The target was the bacterial nitrogen regulatory protein P-II.

Target sequence: MKKIEAIIKPFKLDDVKDALQDIGIQGLTIFEAKGFGRQKGHTELYQGAEYVVDFLPKIKIEIIVEDQQVEAVVEAIQHAAYTGKIGDGKIFILPIDDIIRIRTKERGNNAL

Starting nanobody sequence (numbered sequentially, not by an antibody scheme): EVQLVESGGGLVQAGGSLRLSCVASGIIIEYRAMAWYRQPPGNERDWVATIYREKTTYADSVKGRFTVSRDNAKNTLYLQMNSLEPEDTATYYCWDMKYKIWGQGTLVTVSS

Modelled complex:
């Protein structure tokens, strides 16, 4: 089992959701987040001048998948979230020891 | 109604090659995550390969010997199997990830 975390641009959420549904992924959780970066063109000056770095809104998606589903899920997210511009985000693939459905106490693939 | 029909199985000598086909109806495979699985005699089904968009992935046991592809005009999924070994003897199934639908399978027997 793997956990897929994706940081994406907020306006791409519907496209990513639709792509995931099209390959049979029904359950996902999203988080509203803010990313730190240098997208405003401010110069960094270390000689006493202040530079401003703004947080930008991002969406984090979390999905748990079976190992054989990982690459299809990654491709679906990457294709749907792509713009080619700075800030398209990142996809993280993490191992998961177990999953427990709170309501039923089901474990592993049965809890997916 | 979704149907998957595998063909191309048969008896082949070790070191030989075989190409399996899976003709789909009721879905358009171009837009689907599709996979090949195999079930060796007396064992569970094992994942072999997945294709989604331009991305293909393979189980370690077949990597470099098997190639999954598709012909979108014929709505057909292929598995090219090269350098076959007796351990590749199994019934091979194609599978649609979204609906979790199996074909009826095609038997491949690899003799020493």

The structures and binding effects described here, however plausible, were computed rather than measured.

## Variant 1

Mutating the binder's tyrosine 31 to arginine, tyrosine 99 to aspartate and lysine 100 to asparagine gave worse predicted binding than the starting design, which remained the parent. Tyr31 in CDR1 and Tyr99 in CDR3 had made no persistent contact, and Lys100 in CDR3 had only grazed target Gln69. The variant could not be placed reliably on the target, so its contacts offered no explanation.

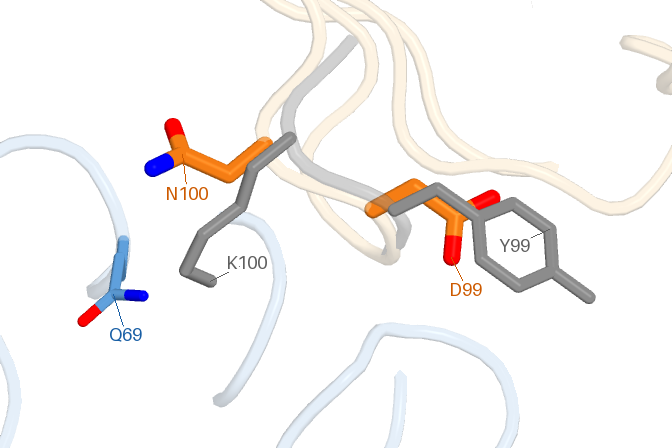
Lysine 100 to asparagine and tyrosine 99 to aspartate near target Gln69, with old side chains in gray, new ones in orange and target residues in blue. The close-ups each come from a single predicted structure, whose polar contacts are dashed; the text goes by what most predictions agree on, which may be fewer bonds.

## Variant 2

Changing lysine 100 to tyrosine was predicted to make the nanobody bind less well, and the parent was kept. Tyr100 packed against target Glu66, Gln68 and Gln69 and hydrogen-bonded to Glu66 and Gln68. In the binder's framework, Tyr37 engaged target Gln68, while Trp47 moved from that residue to target Glu71. However, binder Tyr52 lost target Ala72, and binder Arg53 lost its salt bridge to target Glu75. These CDR2 losses may have outweighed the gains.

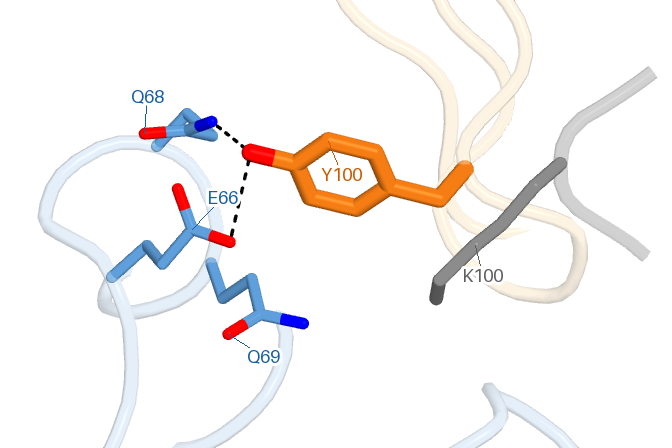
Lysine 100 to tyrosine, with target Glu66, Gln68 and Gln69.

## Variant 3

When placed in the parent, tyrosine 52 to arginine appeared highly unfavorable to modelled binding and was discarded. This CDR2 tyrosine had rested against target Ile23, Ala72, Glu75 and Ala76, a largely nonpolar helical patch. No dependable pose emerged with arginine. A flexible, charged side chain was probably a poor substitute for a broad aromatic ring on that surface.

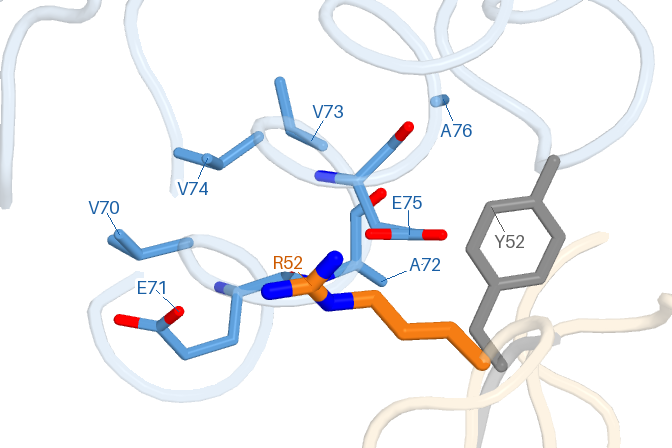
Tyrosine 52 to arginine, overlaid on the parent's pose, with target residues Val70 through Ala76.

## Variant 4

With tyrosine 31 to arginine alone, computed binding was worse, and the parent stood. Neither side chain held a lasting contact from this CDR1 position. Elsewhere, binder Tyr37 replaced Trp47 against target Gln68, binder Tyr52 left target Ala72, and the salt bridge from binder Arg53 to target Glu75 disappeared. The same CDR2 losses had accompanied variant 2, suggesting an indirect effect on how the binder sat.

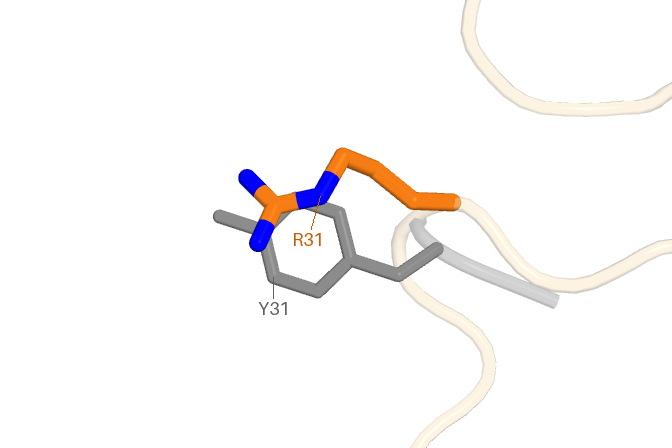
Tyrosine 31 to arginine, with no target residue near enough to draw.

## Variant 5

The threonine 57 to phenylalanine variant was predicted to be an improved binder and became the parent. Both side chains packed against target Glu71 from CDR2, while binder Lys55 lost its salt bridge to that glutamate. The contacts did not explain the gain, although they suggested that this salt bridge was dispensable.

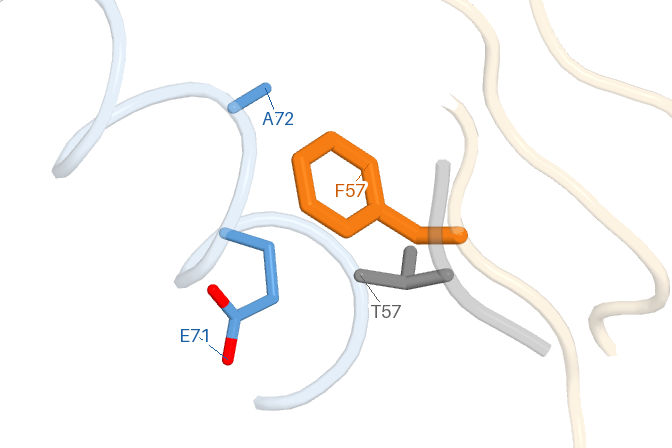
Threonine 57 to phenylalanine, with target Glu71 and Ala72.

## Variant 6

Against the parent, the combination of isoleucine 29 to valine, lysine 55 to alanine and phenylalanine 57 to serine won on predicted affinity and was carried forward. In CDR2, Ala55 kept the packing on target Glu75 and Ser57 kept that on target Glu71, while CDR1 position 29 still had no stable contact. Binder Thr50 gained a hydrogen bond to the backbone of target Gln68. Smaller side chains may have let CDR2 settle more favorably, but no single mutation could be credited.

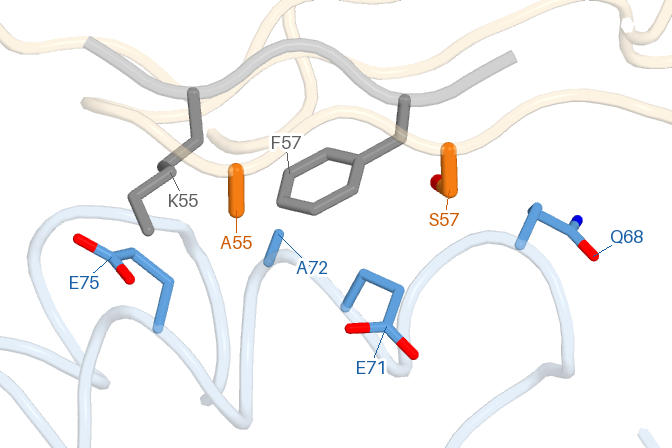
Phenylalanine 57 to serine and lysine 55 to alanine, with target Gln68, Glu71, Ala72 and Glu75.

## Variant 7

For arginine 32 to asparagine, the prediction was essentially no change in binding, so the parent was retained. Either residue only brushed target Asp22 from CDR1, and binder Met97 exchanged contact with target Ala72 for target Ile25. The arginine's charge apparently contributed little, despite the nearby carboxylate.

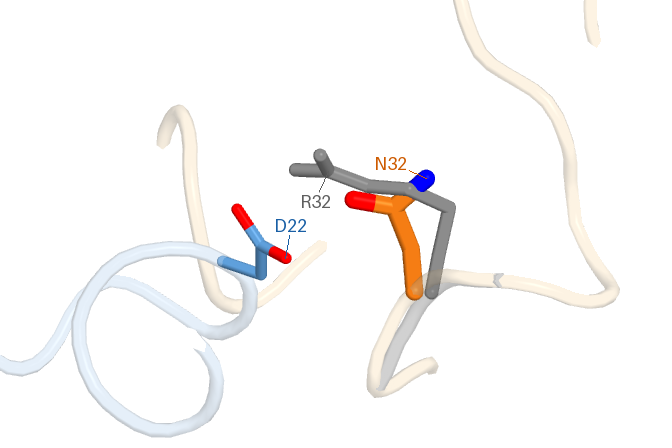
Arginine 32 to asparagine, with target Asp22.

## Variant 8

Together, alanine 33 to serine, threonine 50 to arginine and tyrosine 52 to phenylalanine were predicted to make the nanobody bind far worse, and were dropped. In the parent, CDR1 Ala33 and CDR2 Tyr52 had both packed against target Ile23, and Thr50 had bonded to the backbone of target Gln68. The variant had no well-defined binding mode. Added polarity at 33, crowding at 50 and loss of the hydroxyl at 52 were all possible causes.

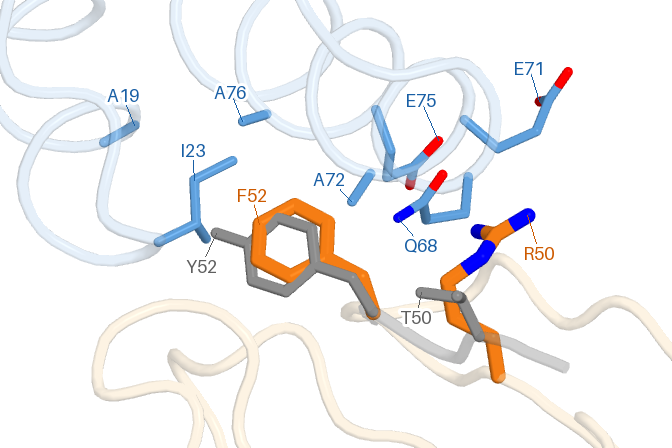
Tyrosine 52 to phenylalanine and threonine 50 to arginine, with target Ala19, Ile23, Gln68, Glu71, Ala72, Glu75 and Ala76.

## Variant 9

Introducing arginine 32 to asparagine, glutamate 54 to lysine, threonine 56 to isoleucine and tyrosine 99 to asparagine appeared favorable to computed binding, and this variant became the parent. In CDR2, Glu54 had scarcely reached target Glu75, whereas Lys54 packed against it. Binder Asn32 stayed at the fringe of target Asp22, and positions 56 and 99 had no consistent contact before or after. Reversing a negative charge beside an acidic helix plausibly helped, although no new salt bridge appeared and that mutation was not tested alone.

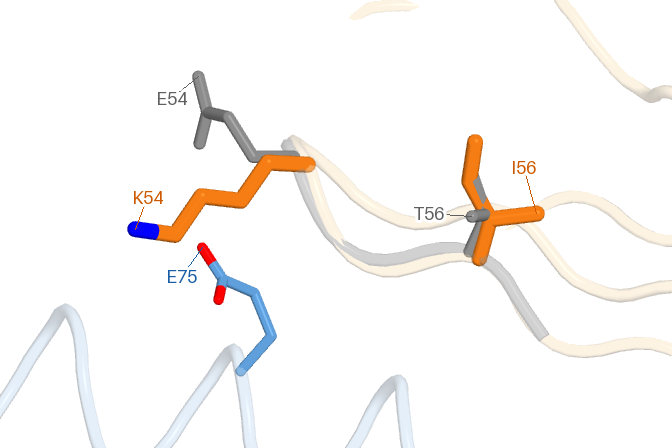
Glutamate 54 to lysine and threonine 56 to isoleucine, with target Glu75.

## Variant 10

With lysine 100 to leucine, predicted binding was weaker, and the lysine was kept. It had lightly touched target Gly24, while leucine found no regular partner. Nearby in CDR3, Lys98 lost a salt bridge to target Asp22. Lys100 may therefore have mattered indirectly, through its charge or the positioning of the loop, consistent with the cost of tyrosine at this site.

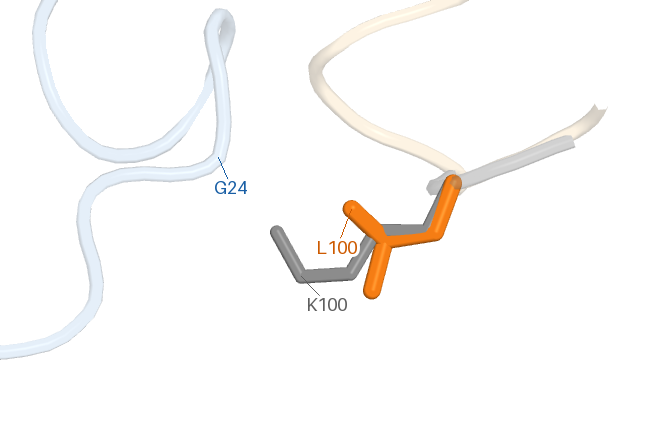
Lysine 100 to leucine, with target Gly24.

## Variant 11

The variant carrying tyrosine 52 to threonine, lysine 54 to aspartate and alanine 55 to tryptophan was modelled as a severely impaired binder and was not adopted. Thr52 kept only a glancing contact with target Ile23, and Asp54 lay near the like charge of target Asp22. Trp55 covered target Glu75, Ala76 and His79, where alanine had met Glu71 and Glu75.

The pose also shifted. Binder Tyr37 engaged target Gln68, Trp47 moved to target Glu71, Thr50 lost its hydrogen bond, and Arg53 stopped packing on target Glu75. The new ring at 55 apparently could not compensate for these combined disruptions.

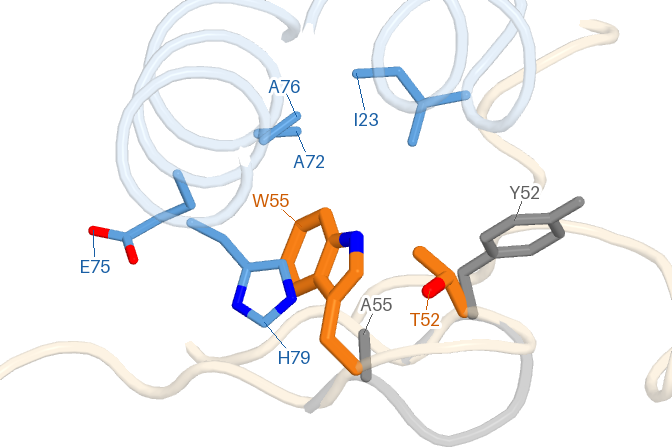
Alanine 55 to tryptophan and tyrosine 52 to threonine, with the parent overlaid on the new pose and target Ile23, Ala72, Glu75, Ala76 and His79 shown.

## Variant 12

Relative to the parent, the combination of alanine 55 to lysine, serine 57 to threonine and methionine 97 to glutamine lost heavily on predicted affinity and was set aside. Ala55 and Ser57 had both contacted target Glu71, and Met97 in CDR3 had packed against target Gln69. No trustworthy complex was obtained. Positions 55 and 57 had merely regained their starting residues, which cast suspicion on Gln97 without isolating its effect.

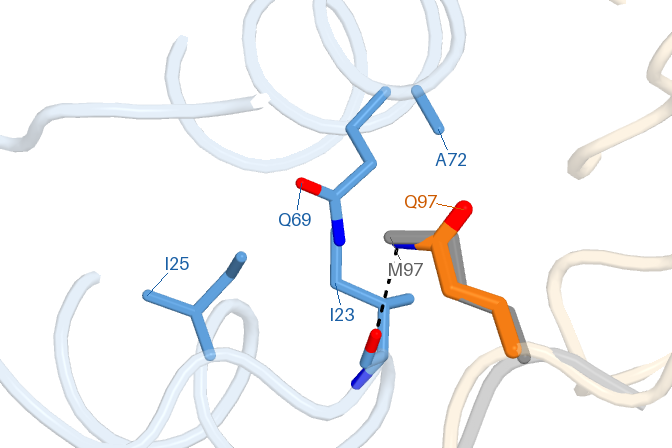
Methionine 97 to glutamine, with target Ile23, Ile25, Gln69 and Ala72.

## Variant 13

For alanine 33 to methionine, threonine 50 to serine, tyrosine 52 to histidine and arginine 53 to lysine, the expected result was far worse binding, leaving the parent in place. The variant's position on the target was uncertain. Arg53 had formed both a salt bridge to target Glu75 and a hydrogen bond to target His79, which lysine's single amino group might not reproduce. A bulkier residue 33 and a smaller, more polar ring at 52 could also have disturbed packing around target Ile23.

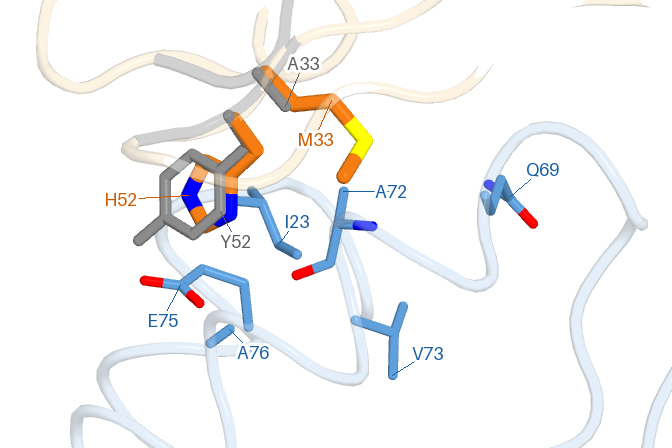
Tyrosine 52 to histidine and alanine 33 to methionine, overlaid on the parent's pose, with target Ile23, Gln69, Ala72, Val73, Glu75 and Ala76.

## Variant 14

Changing lysine 54 to glutamate, methionine 97 to glutamine, asparagine 99 to tyrosine and lysine 100 to aspartate was predicted to make the nanobody bind much more weakly, and none of these mutations was kept. Lys54 had packed on target Glu75 and Met97 on target Gln69, but the variant yielded no credible pose for comparison. Replacing two lysines with acidic residues may have caused repulsion from this carboxylate-rich site, in addition to any cost at 97.

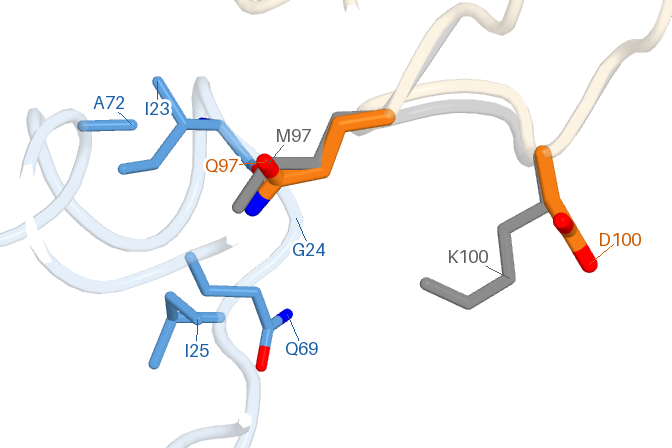
Methionine 97 to glutamine and lysine 100 to aspartate, with target Ile23, Gly24, Ile25, Gln69 and Ala72.

## Variant 15

Placed together in the parent, tyrosine 52 to aspartate, lysine 54 to histidine and serine 57 to alanine appeared strongly unfavorable to predicted binding and were rejected. The new contacts could not be established. Aspartate would remove the ring covering target Ile23, Ala72 and Ala76 and bring negative charge toward target Glu75. That was a reasonable explanation, although the changes at 54 and 57, which had faced target Glu75 and Glu71, could have contributed.

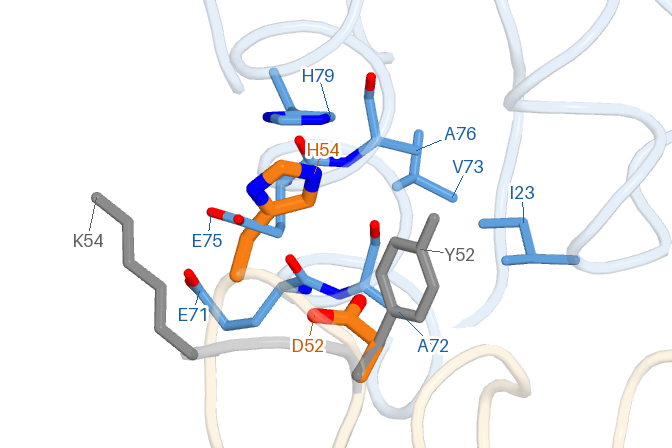
Tyrosine 52 to aspartate and lysine 54 to histidine, overlaid on the parent's pose, with target Ile23, Glu71, Ala72, Val73, Glu75, Ala76 and His79.

## Variant 16

With methionine 97 to glutamine alone, modelled binding was worse, and methionine was retained. Packing against target Gln69 gave way to a hydrogen bond to the backbone of target Ile23. That bond may not have repaid the lost packing and the cost of removing water from an amide. The decline was smaller than in variants 12 and 14, implying that their other mutations had added to the penalty.

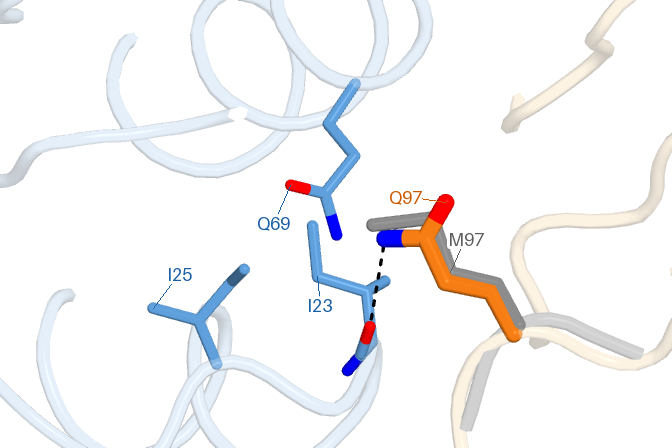
Methionine 97 to glutamine, with target Ile23, Ile25 and Gln69.

## Variant 17

The variant with threonine 50 to proline, tyrosine 52 to serine and arginine 53 to leucine was computed to be a greatly impaired binder, and the parent was unchanged. No convincing arrangement on the target was found. Proline could not donate Thr50's hydrogen bond to target Gln68, serine lacked Tyr52's packing surface, and leucine could not form Arg53's polar interactions with target Glu75 and His79. Any of these CDR2 changes might have been responsible.

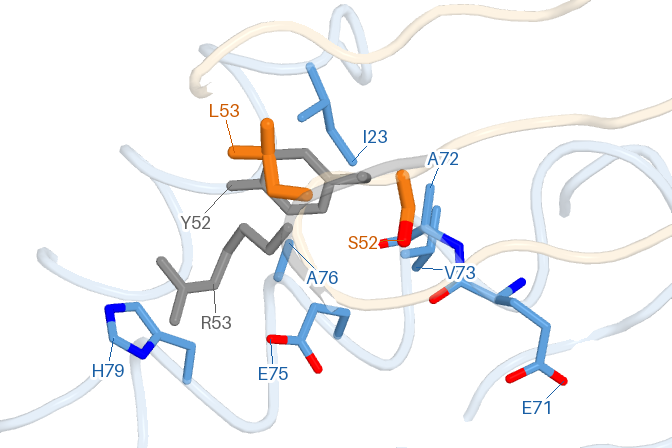
Tyrosine 52 to serine and arginine 53 to leucine, overlaid on the parent's pose, with target Ile23, Glu71, Ala72, Val73, Glu75, Ala76 and His79.

## Final design

Variant 9 was the best design overall, with a confidently modelled interface and far better predicted binding than the start. It differed from the starting nanobody by Val29, Asn32, Lys54, Ala55, Ile56, Ser57 and Asn99.

Final sequence: EVQLVESGGGLVQAGGSLRLSCVASGIIVEYNAMAWYRQPPGNERDWVATIYRKAISYADSVKGRFTVSRDNAKNTLYLQMNSLEPEDTATYYCWDMKNKIWGQGTLVTVSS

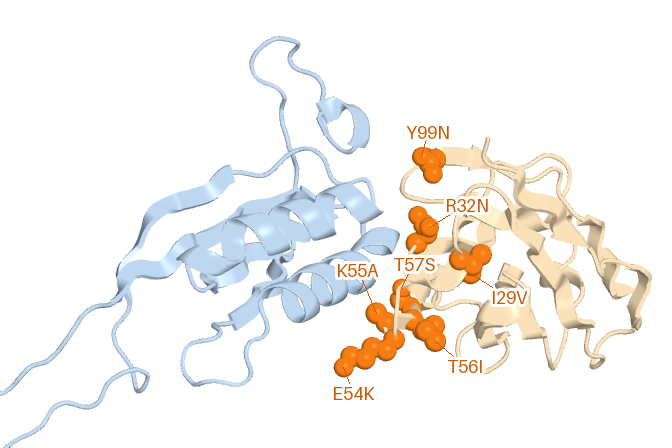
The final complex, with the target in pale blue, the binder in pale orange and side chains that differ from the start as orange spheres.

## What the predictions favored

The favored interface centered on CDR2. Binder Tyr52 laid an aromatic ring across target Ile23, Ala72, Glu75 and Ala76, and Arg53 engaged target Glu75 and His79. Every variant lacking Tyr52 fared far worse, although only arginine was tested there alone. Around this core, the predictions favored threonine at 50 bonding to the backbone of target Gln68, lysine at 54 beside target Glu75, and small residues at 55 and 57. These preferences came from combined mutations, and phenylalanine had also improved on threonine at 57.

Outside CDR2, the small Ala33 packed on target Ile23, framework Trp47 on target Gln68 and the nonpolar Met97 on target Gln69, while Lys98 paired with target Asp22. The predictions argued against glutamine at 97, against combinations that added acidic residues near this acidic site, and against the tested replacements of Tyr31 and Lys100. Those two binder residues had little direct contact, yet mutating either alone cost a salt bridge elsewhere and weakened predicted binding.